An antibody Fv against N-(5'-phosphoribosyl)anthranilate isomerase

The binder covered a surface made mostly of loops on N-(5'-phosphoribosyl)anthranilate isomerase, a tryptophan biosynthesis enzyme from Bacteroidota. One loop there was rich in lysine and arginine, and its neighbours mixed polar, charged and nonpolar side chains. Every structure and binding effect described here was predicted by computation, not measured.

Target sequence: MAISLVKVCGMRIPHNIEELTQLPINYIGFIFYKKSKRFVSTLPLVEMPDTIKKVGVFVNSTIEDVKTEIAHGLQAVQLHGDESAAYCQSIKDTGVEVIKAFGIGSVMDWKQLEPYTTVVDYFLFDTSSAQYGGTGITFDWQILKEYPYDTPYFLSGGLDIDNIPTAQQITDPRLVGLDLNSRFEIEPGLKNINRIKEALKIIKR

Starting Fv: VH: EVQLVESGGGLVQPGGSLRLSCAASGFIFPEDDFNWVRQAPGKGLEWVGFIEDEDDGETTEYSTSVKGRFTISRDNSKNTLYLQMNSLRAEDTAVYYCARQHELFSKGFWGQGTLVTVSS VL: DIQMTQSPSSLSASVGDRVTITCRASSSVGDVHWYQQKPGKAPKLLIYDTSRLQSGVPSRFSGSGSGTDYTLTISSLQPEDFATYYCQQDDSNLWTFGQGTKLEIK

The predicted pose of the binder on its target:
């Protein structure tokens, strides 16, 4: 099955967001972690079609802070820190989609995901811990063959025009989407819309 | 697993130069910022400078104590961070650590350090 | 430049004691990190973002604070806790460390 979902993360600028909403994407991510170069302190106010969900990305925030931002207009929450399965359940109880991120590299203790499988809607596997070689980011996604659960997942971390065709060769039906961020920017938090269009032509063909 | 291994330390005379290396593995090196931190014998930790990730232009910043004398660079094809130290002084004698700076992962990693001794 | 001042600079305590180390910033910072360092070893991250335990760090360590005033607490000292402790801020791109607190066996 082809990868069907596209998430564009790290949005900041209202006009840039407006341009992005004209594209066939599924999720727009906003980072509520102050150490991120793509940090937003408040959810940008931009009207979106019903086909696009706003995702708040958090790293070890209090549940109360996450719920506050949910009330401001999030349809999904991405938890990128050390948040427990009980934490994820608390967020899921608010009615939003829950995405739990894990860093993956050359080895992975997949058992740590087991408590999450009943309390998240998606995993996000962030390959920022993958091997880098040559003149670009080279992904070795063979570790994903070892993923033992049914929960669907996004791939994230270092995705660009040059490696998206390789990601599409992954035949795992649990891989439902790609998360695009820094490799698609003019500068941190300002997306290169033309480059995203180029990626969408590859993903949607 | 994440590993950072510094090397290139040694004895050098005042006014001399030395280049330190920090070999990294277990993560996507080009996506991370890196810092150099030093510790003189019997003293506390002192920040030396940083270099940003590839997508942010690999810009650098330095403490006032080393600005103009030290240069941080990176070779993303070799997963290696460098510290070029010029015009060395006795007060530059220290153990030098490289440290990974997280974007979204809230874990810090430091190398084991390499000793630089500036003495005639 | 933000300066970080730790108190006390040294401290003697016994196994089982409760210990509090403070760190004051010269101006408001967002978060403070705490490191443990043993002789001849690299600093080890204990607490990040003021109150979050790094993986593998015992729960007897805790951190708190906001603005300019931050604390590291060890609820019941163990023999392996005798070390030097540093606070650190990274609110701008410039890291600043406290001068350190040496914790010694009484």
């Amino acid at each position: 099955m082809a990868i069907s979902l596209v998430k564009v993360c790290g949005m900041r600028i209202p006009h840039n967001i407006e341009e992005l909403t004209q594209l066939p994407i599924n999720y727009i991510g906003f980072i509520f972690y102050k150490k991120s170069k793509r940090f937003v302190s408040t959810l940008p106010l931009v009207e979106m079609p019903d086909t696009i969900k706003k995702v708040g990305v958090f790293v070890n925030s209090t549940i109360e802070d996450v719920k506050t931002e949910i009330a401001h207009g999030l349809q999904a929450v991405q938890l990128h820190g050390d948040e427990s399965a009980a934490y994820c359940q608390s967020i899921k109880d608010t009615g939003v989609e829950v995405i739990k991120a894990f860093g993956i590299g050359s080895v992975m203790d997949w058992k740590q995901l087991e408590p999450y499988t009943t309390v998240v809607d998606y995993f996000l596997f962030d390959t920022s811990s993958a091997q880098y070689g040559g003149t670009g980011i080279t992904f070795d996604w063979q570790i994903l063959k070892e993923y033992p659960y049914d929960t669907p997942y996004f791939l994230s971390g270092g995705l660009d025009i040059d490696n998206i065709p390789t990601a599409q060769q992954i035949t795992d039906p649990r891989l439902v989407g790609l998360d695009l961020n820094s490799r698609f920017e003019i500068e941190p938090g300002l997306k290169n819309i033309n480059r995203i269009k180029e990626a969408l032509k590859i993903i949607k063909r | 697993e994440v590993q950072l291994v510094e090397s290139g330390g040694g004895l050098v005379q005042p006014g001399g130069s030395l280049r330190l290396s920090c070999a990294a593995s277990g993560f996507i090196f080009p996506e991370d910022d890196f810092n150099w931190v030093r510790q003189a014998p019997g003293k506390g930790l002192e920040w030396v400078g940083f270099i940003e990730d590839e997508d942010d232009g690999e810009t650098t910043e330095y403490s006032t104590s080393v600005k103009g004398r030290f240069t941080i660079s990176r070779d993303n094809s070799k997963n290696t961070l460098y510290l070029q130290m010029n015009s060395l002084r006795a007060e530059d004698t220290a153990v030098y650590y490289c440290a990974r700076q997280h974007e979204l992962f809230s874990k810090g990693f430091w190398g084991q350090g390499t000793l630089v001794t500036v003495s005639s | 430049d933000i300066q970080m001042t730790q108190s006390p600079s040294s401290l003697s305590a016994s196994v089982g004691d409760r210990v509090t180390i403070t760190c004051r910033a010269s101006s408001s910072v967002g978060d403070v990190h705490w490191y443990q360092q043993k002789p001849g070893k690299a600093p080890k991250l204990l607490i990040y973002d003021t109150s979050r335990l790094q993986s593998g760090v015992p729960s007897r360590f805790s951190g708190s604070g906001s603005g300019t005033d931050y604390t590291l607490t060890i609820s019941s000292l163990q023999p392996e806790d005798f070390a030097t402790y540093y606070c650190q801020q990274d609110d701008s791109n410039l890291w600043t460390f406290g001068q350190g607190t040496k914790l010694e066996i009484k």

HC and LC mark the binder's heavy and light chains, each numbered sequentially; residues without a prefix belong to the target. Each mutant was built on and compared with the incumbent, the best design so far.

1. HC E31Q + HC E52S + HC S106H. HC E31 had hydrogen-bonded to the G158 backbone, while HC E52 and HC S106 grazed K37 and Y33, respectively. The mutant underperformed in silico and was dropped. It yielded no reliable binding geometry, so contacts could not explain the result.

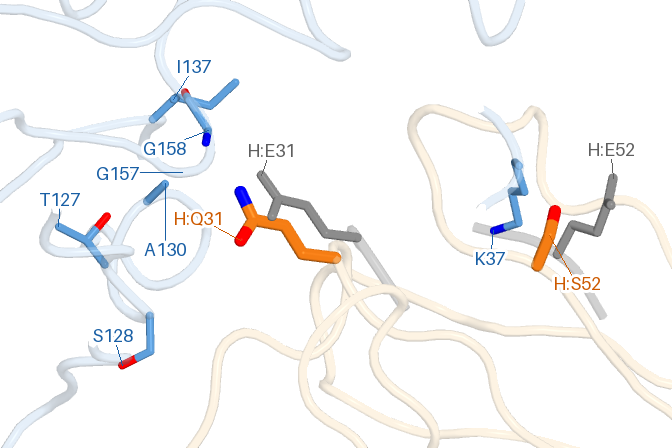
HC E31Q and HC E52S near target K37, S128 and G158, with old side chains gray, new ones orange and target residues blue. These views use one predicted model apiece and draw its polar contacts as dashes; some don't hold up in repeat predictions, and the text doesn't count them.

2. HC D55F + LC D31S. HC D55 had lain against S182 and R183, forming a hydrogen bond and a salt bridge; LC D31 had paired with K34. This mutant was superior by the score and became the incumbent. The phenylalanine kept the packing, the serine hydrogen-bonded to K35, and HC E31 replaced HC E54 as a partner of R183. Another carboxylate could apparently serve that arginine, freeing HC 55 for nonpolar contact.

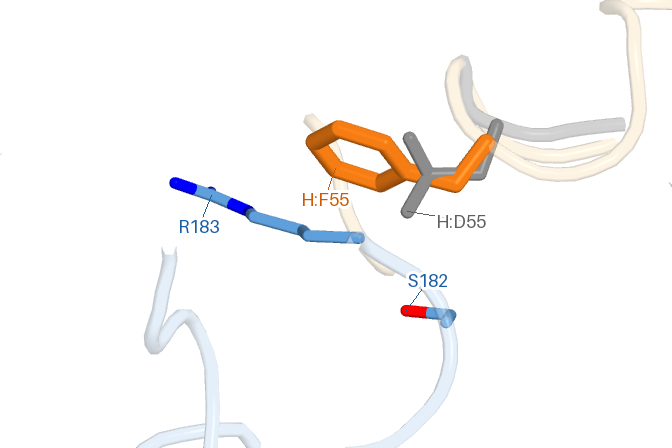
HC D55F with target S182 and R183.

3. HC D56M + HC S106A. HC D56 had packed against K37 and P188 and bridged to K37 and R38, but sat near the like-charged E185. HC S106 had brushed Y33. The pair was predicted to be tolerated, without gain, and the incumbent stayed. Methionine preserved the packing, and relief of repulsion perhaps offset the lost salt bridges.

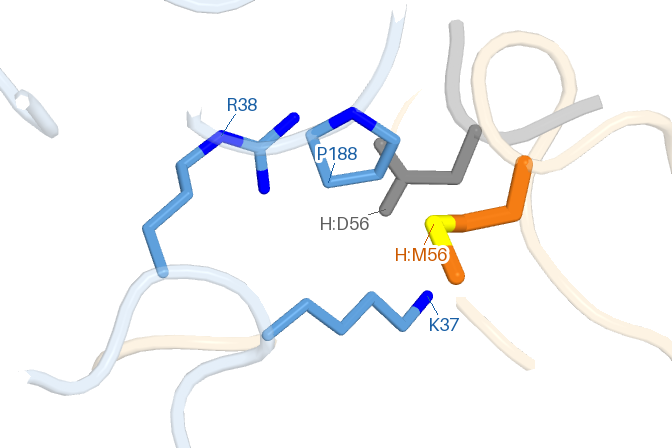
HC D56M with target K37, R38 and P188.

4. HC D32N + HC E103D. HC D32 had no lasting target contact, whereas HC E103, in CDR-H3, hydrogen-bonded to S36 and the K37 backbone and formed a salt bridge with R38. The mutant came out far behind in the prediction. The complex could not be modelled with confidence, leaving the cause open.

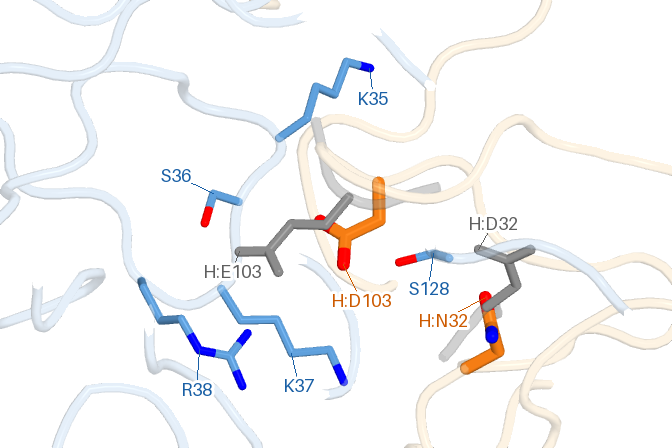
HC E103D and HC D32N with target S36, K37, R38 and S128.

5. HC I28L + HC F105S. The isoleucine had rested on T127 and S128, the phenylalanine on H80. Together the changes were predicted to boost binding, and both were carried forward. HC L28 reached F139, a suitably nonpolar partner, while HC S105 made a backbone hydrogen bond to Y33. Less bulk at HC 105 may have let CDR-H3 settle, though neither change was tested alone.

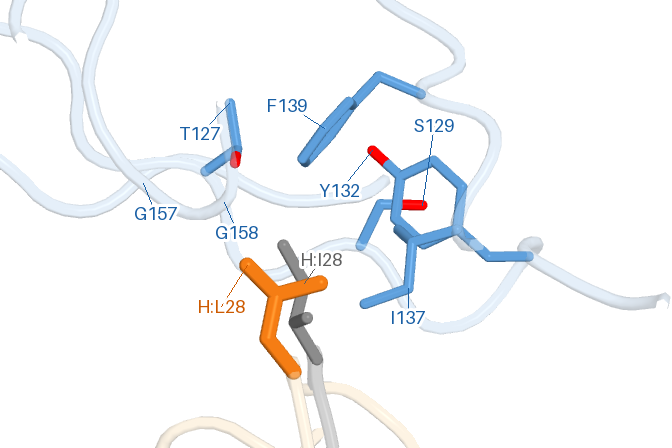
HC I28L with target T127, Y132 and F139.

6. HC F27L + HC D56H + HC S106G. HC F27 had skimmed S128 and A130, and HC S106 the region around Y33 and V59. HC D56 had packed against K37 and P188 and paired with R38. The result was inferior by the score and was set aside. Histidine kept the packing, but both contacts just gained by HC L28 and HC S105 vanished. Since an uncharged HC 56 had been tolerated in mutant 3, loosening of the neighbouring loops seemed likelier than charge loss alone.

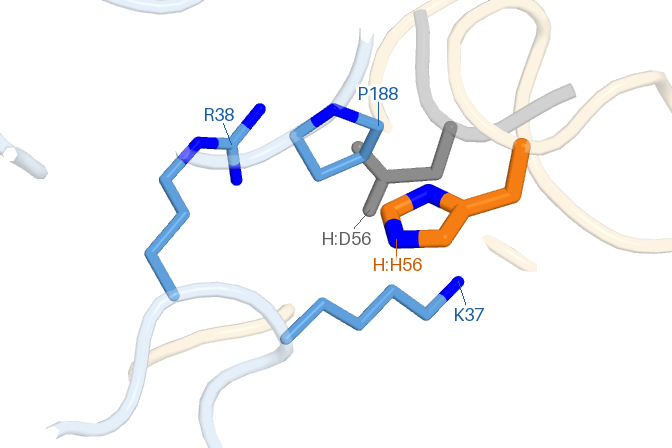
HC D56H with target K37, R38 and P188.

7. HC F55L + HC E103D + HC S106P + LC V29L. HC F55 had leaned on R183, and HC E103 had held S36, K37 and R38. HC S106 made only glancing contacts and LC V29 no steady ones. The mutant outperformed the incumbent in silico and replaced it. HC L55 packed against E185, E187 and P188, and HC P106 against V59, where its ring may also have stiffened CDR-H3; LC L29 stayed off the target. HC D103 kept the hydrogen bonds and salt bridge, suggesting that mutant 4 had suffered from HC D32N or from its different background.

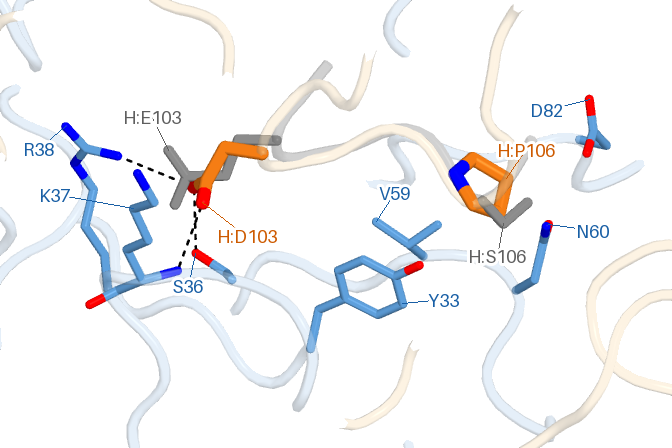
HC E103D and HC S106P with target S36, K37, R38 and V59.

8. HC P30E + HC L55S + HC S105H + LC Q54H. HC L55 had covered E185, E187 and P188, HC S105 now only grazed Y33, and the other two lacked stable contacts. The combination was predicted to be severely damaging. HC E30 gained a salt bridge with R183, but HC S55 barely reached the target and HC H105 merely brushed S129. Lost packing at HC 55 and added bulk at HC 105 were both plausible causes.

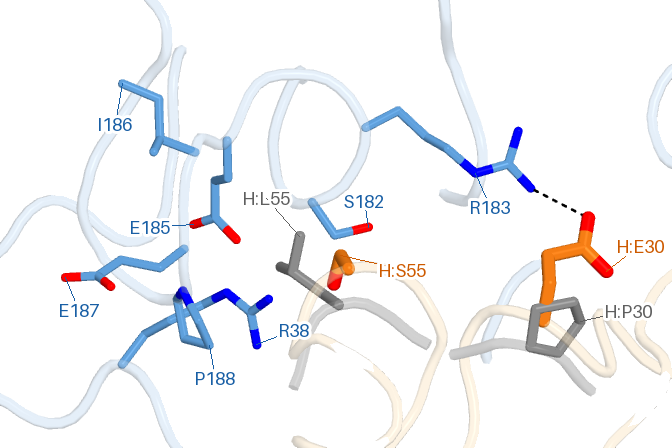
HC L55S and HC P30E with target R183, E185, E187 and P188.

9. HC E31L + HC L55A + HC D103K. HC E31 had hydrogen-bonded to S182, HC L55 had packed against the loop around P188, and HC D103 had gripped S36, K37 and R38. The changes were predicted to diminish binding sharply. HC L31 met G157 and G158, and HC A55 met S182, but HC K103 put a positive charge beside R38. HC D33, HC D53 and HC D56 all lost their bridges to K37. Although other ion pairs formed, the charge reversal had probably upset this acidic cluster.

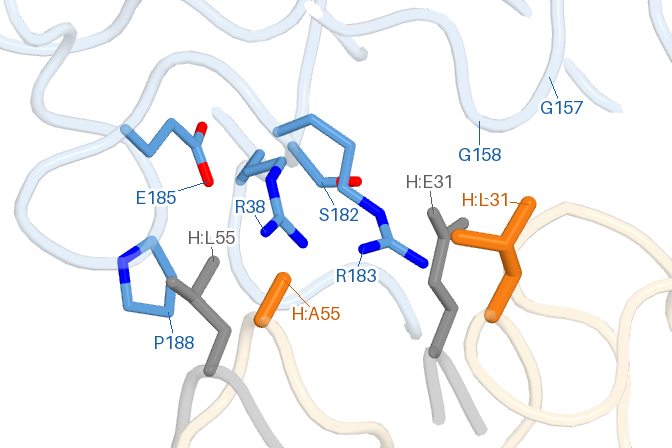
HC L55A and HC E31L with target G157, G158, S182 and P188.

10. HC G26K + HC D103G. HC G26 had made a backbone hydrogen bond to S128, and HC D103 had bound S36, K37 and R38. In silico, the mutant underperformed by a wide margin. The lysine only skimmed S129 to Q131, the new glycine only Y33, and HC L104 lost its packing with I31. Removing the carboxylate likely unmoored CDR-H3, though the lost S128 bond could also have mattered.

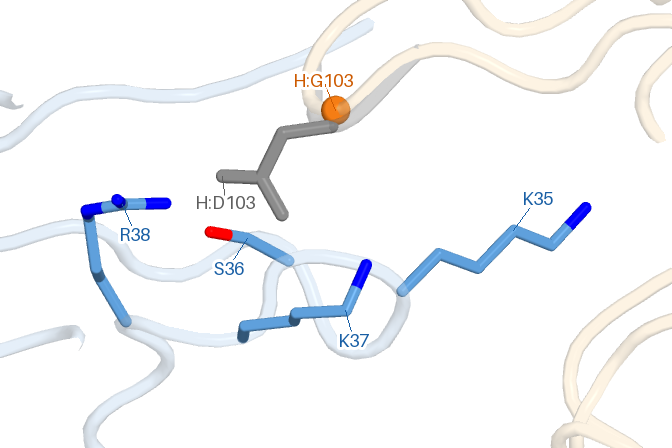
HC D103G with target K35, S36, K37 and R38.

11. HC P30S + HC E52S + HC D56E + LC R52N. HC P30 had no steady partner, HC E52 grazed K37, HC D56 paired with K37 and touched P188, and LC R52 lay against N60. The mutant came out level in the prediction and was not adopted. HC E56 reproduced the aspartate's contacts, while the other new residues touched little or nothing. Those three original side chains appeared dispensable here.

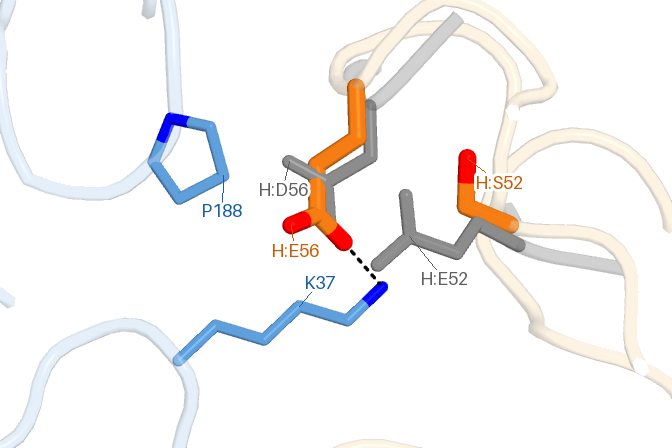
HC D56E and HC E52S with target K37 and P188.

12. HC S105H + LC R52N. The serine had lightly touched Y33, and the arginine had packed against N60. By the score, this pair was markedly inferior. HC H105 hydrogen-bonded to D126, while LC N52 barely met N60. Because LC R52N had been tolerated in mutant 11, suspicion fell on the histidine, shared with mutant 8. Burying a bulky polar ring may have cost more than its hydrogen bond repaid.

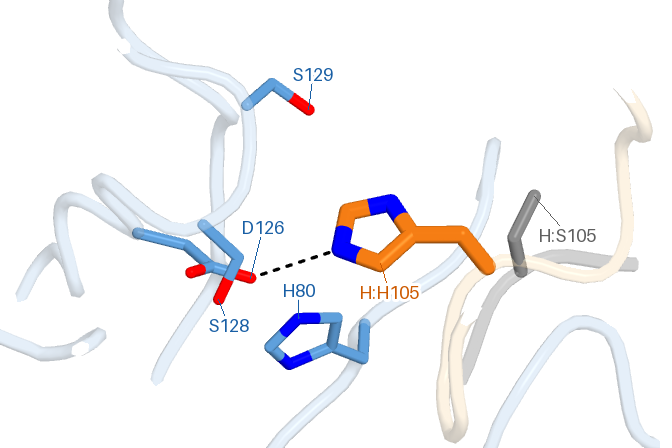
HC S105H with target H80, D126, S128 and S129.

13. HC P30D + HC D56E + LC G30I. Neither the proline nor the glycine had held the target steadily; HC D56 had engaged K37 and P188. The set was predicted to be advantageous and became the incumbent. HC D30 formed a salt bridge with R183, and LC I30 packed against K34 and K35, whose long hydrocarbon stems suit a nonpolar neighbour. HC E56 conserved the existing contacts, so the two new interactions were the likelier source of the gain.

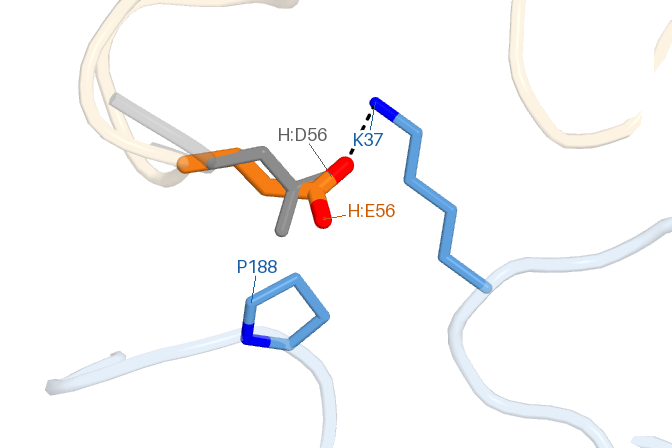
HC D56E with target K37 and P188.

14. HC D103I + LC Y48V + LC D49P + LC R52K. HC D103 had bound S36, K37 and R38, and the framework residue LC Y48 had hydrogen-bonded to D82. LC D49 grazed Y33, K35 and N60, and LC R52 rested on N60. The mutant fell far behind in the prediction, and no dependable complex emerged. Losing two polar anchors was a possible cause, but no single change could be blamed.

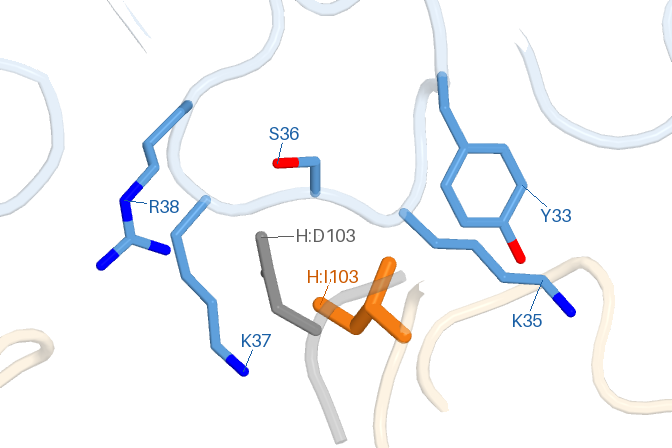
HC D103I with target S36, K37 and R38.

Mutant 13 was the best design overall, carrying the changes accumulated through mutants 2, 5, 7 and 13. It was far superior to the start by the score, and its interface was modelled with confidence.

Final Fv: VH: EVQLVESGGGLVQPGGSLRLSCAASGFLFDEDDFNWVRQAPGKGLEWVGFIEDELEGETTEYSTSVKGRFTISRDNSKNTLYLQMNSLRAEDTAVYYCARQHDLSPKGFWGQGTLVTVSS VL: DIQMTQSPSSLSASVGDRVTITCRASSSLISVHWYQQKPGKAPKLLIYDTSRLQSGVPSRFSGSGSGTDYTLTISSLQPEDFATYYCQQDDSNLWTFGQGTKLEIK

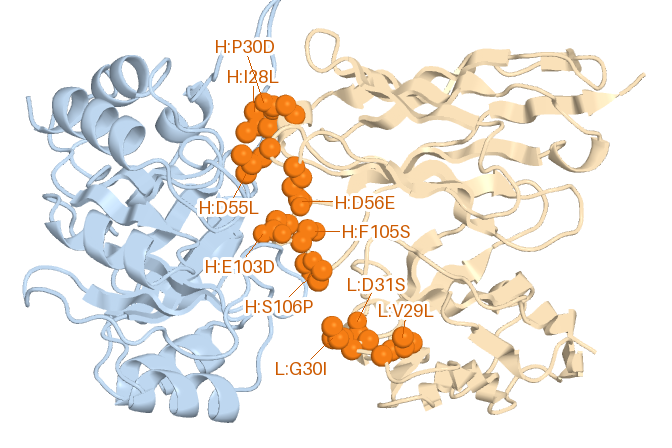
The final complex, with the target pale blue, the binder pale orange and side chains that differ from the start as orange spheres.

The predictions favored carboxylates facing the target's basic residues. HC 103, as aspartate or glutamate, engaged S36, K37 and R38, and every mutant lacking an acid there fared far worse. HC D33, HC D53 and HC E56 surrounded K37, although HC 56 tolerated methionine. HC D30 and HC E31 served R183, and LC D90 served K35.

Around these charges, the models favored nonpolar packing: HC L55 by P188, HC L104 against I31, V59 and H80, HC P106 on V59, HC L28 at S128, and LC I30 along K34 and K35. LC S31 and LC Y48 added hydrogen bonds to K35 and D82, and serine suited HC 105. The predictions argued against a positive charge near R38, histidine at HC 105 and very small residues at HC 55, though each was seen only alongside other changes.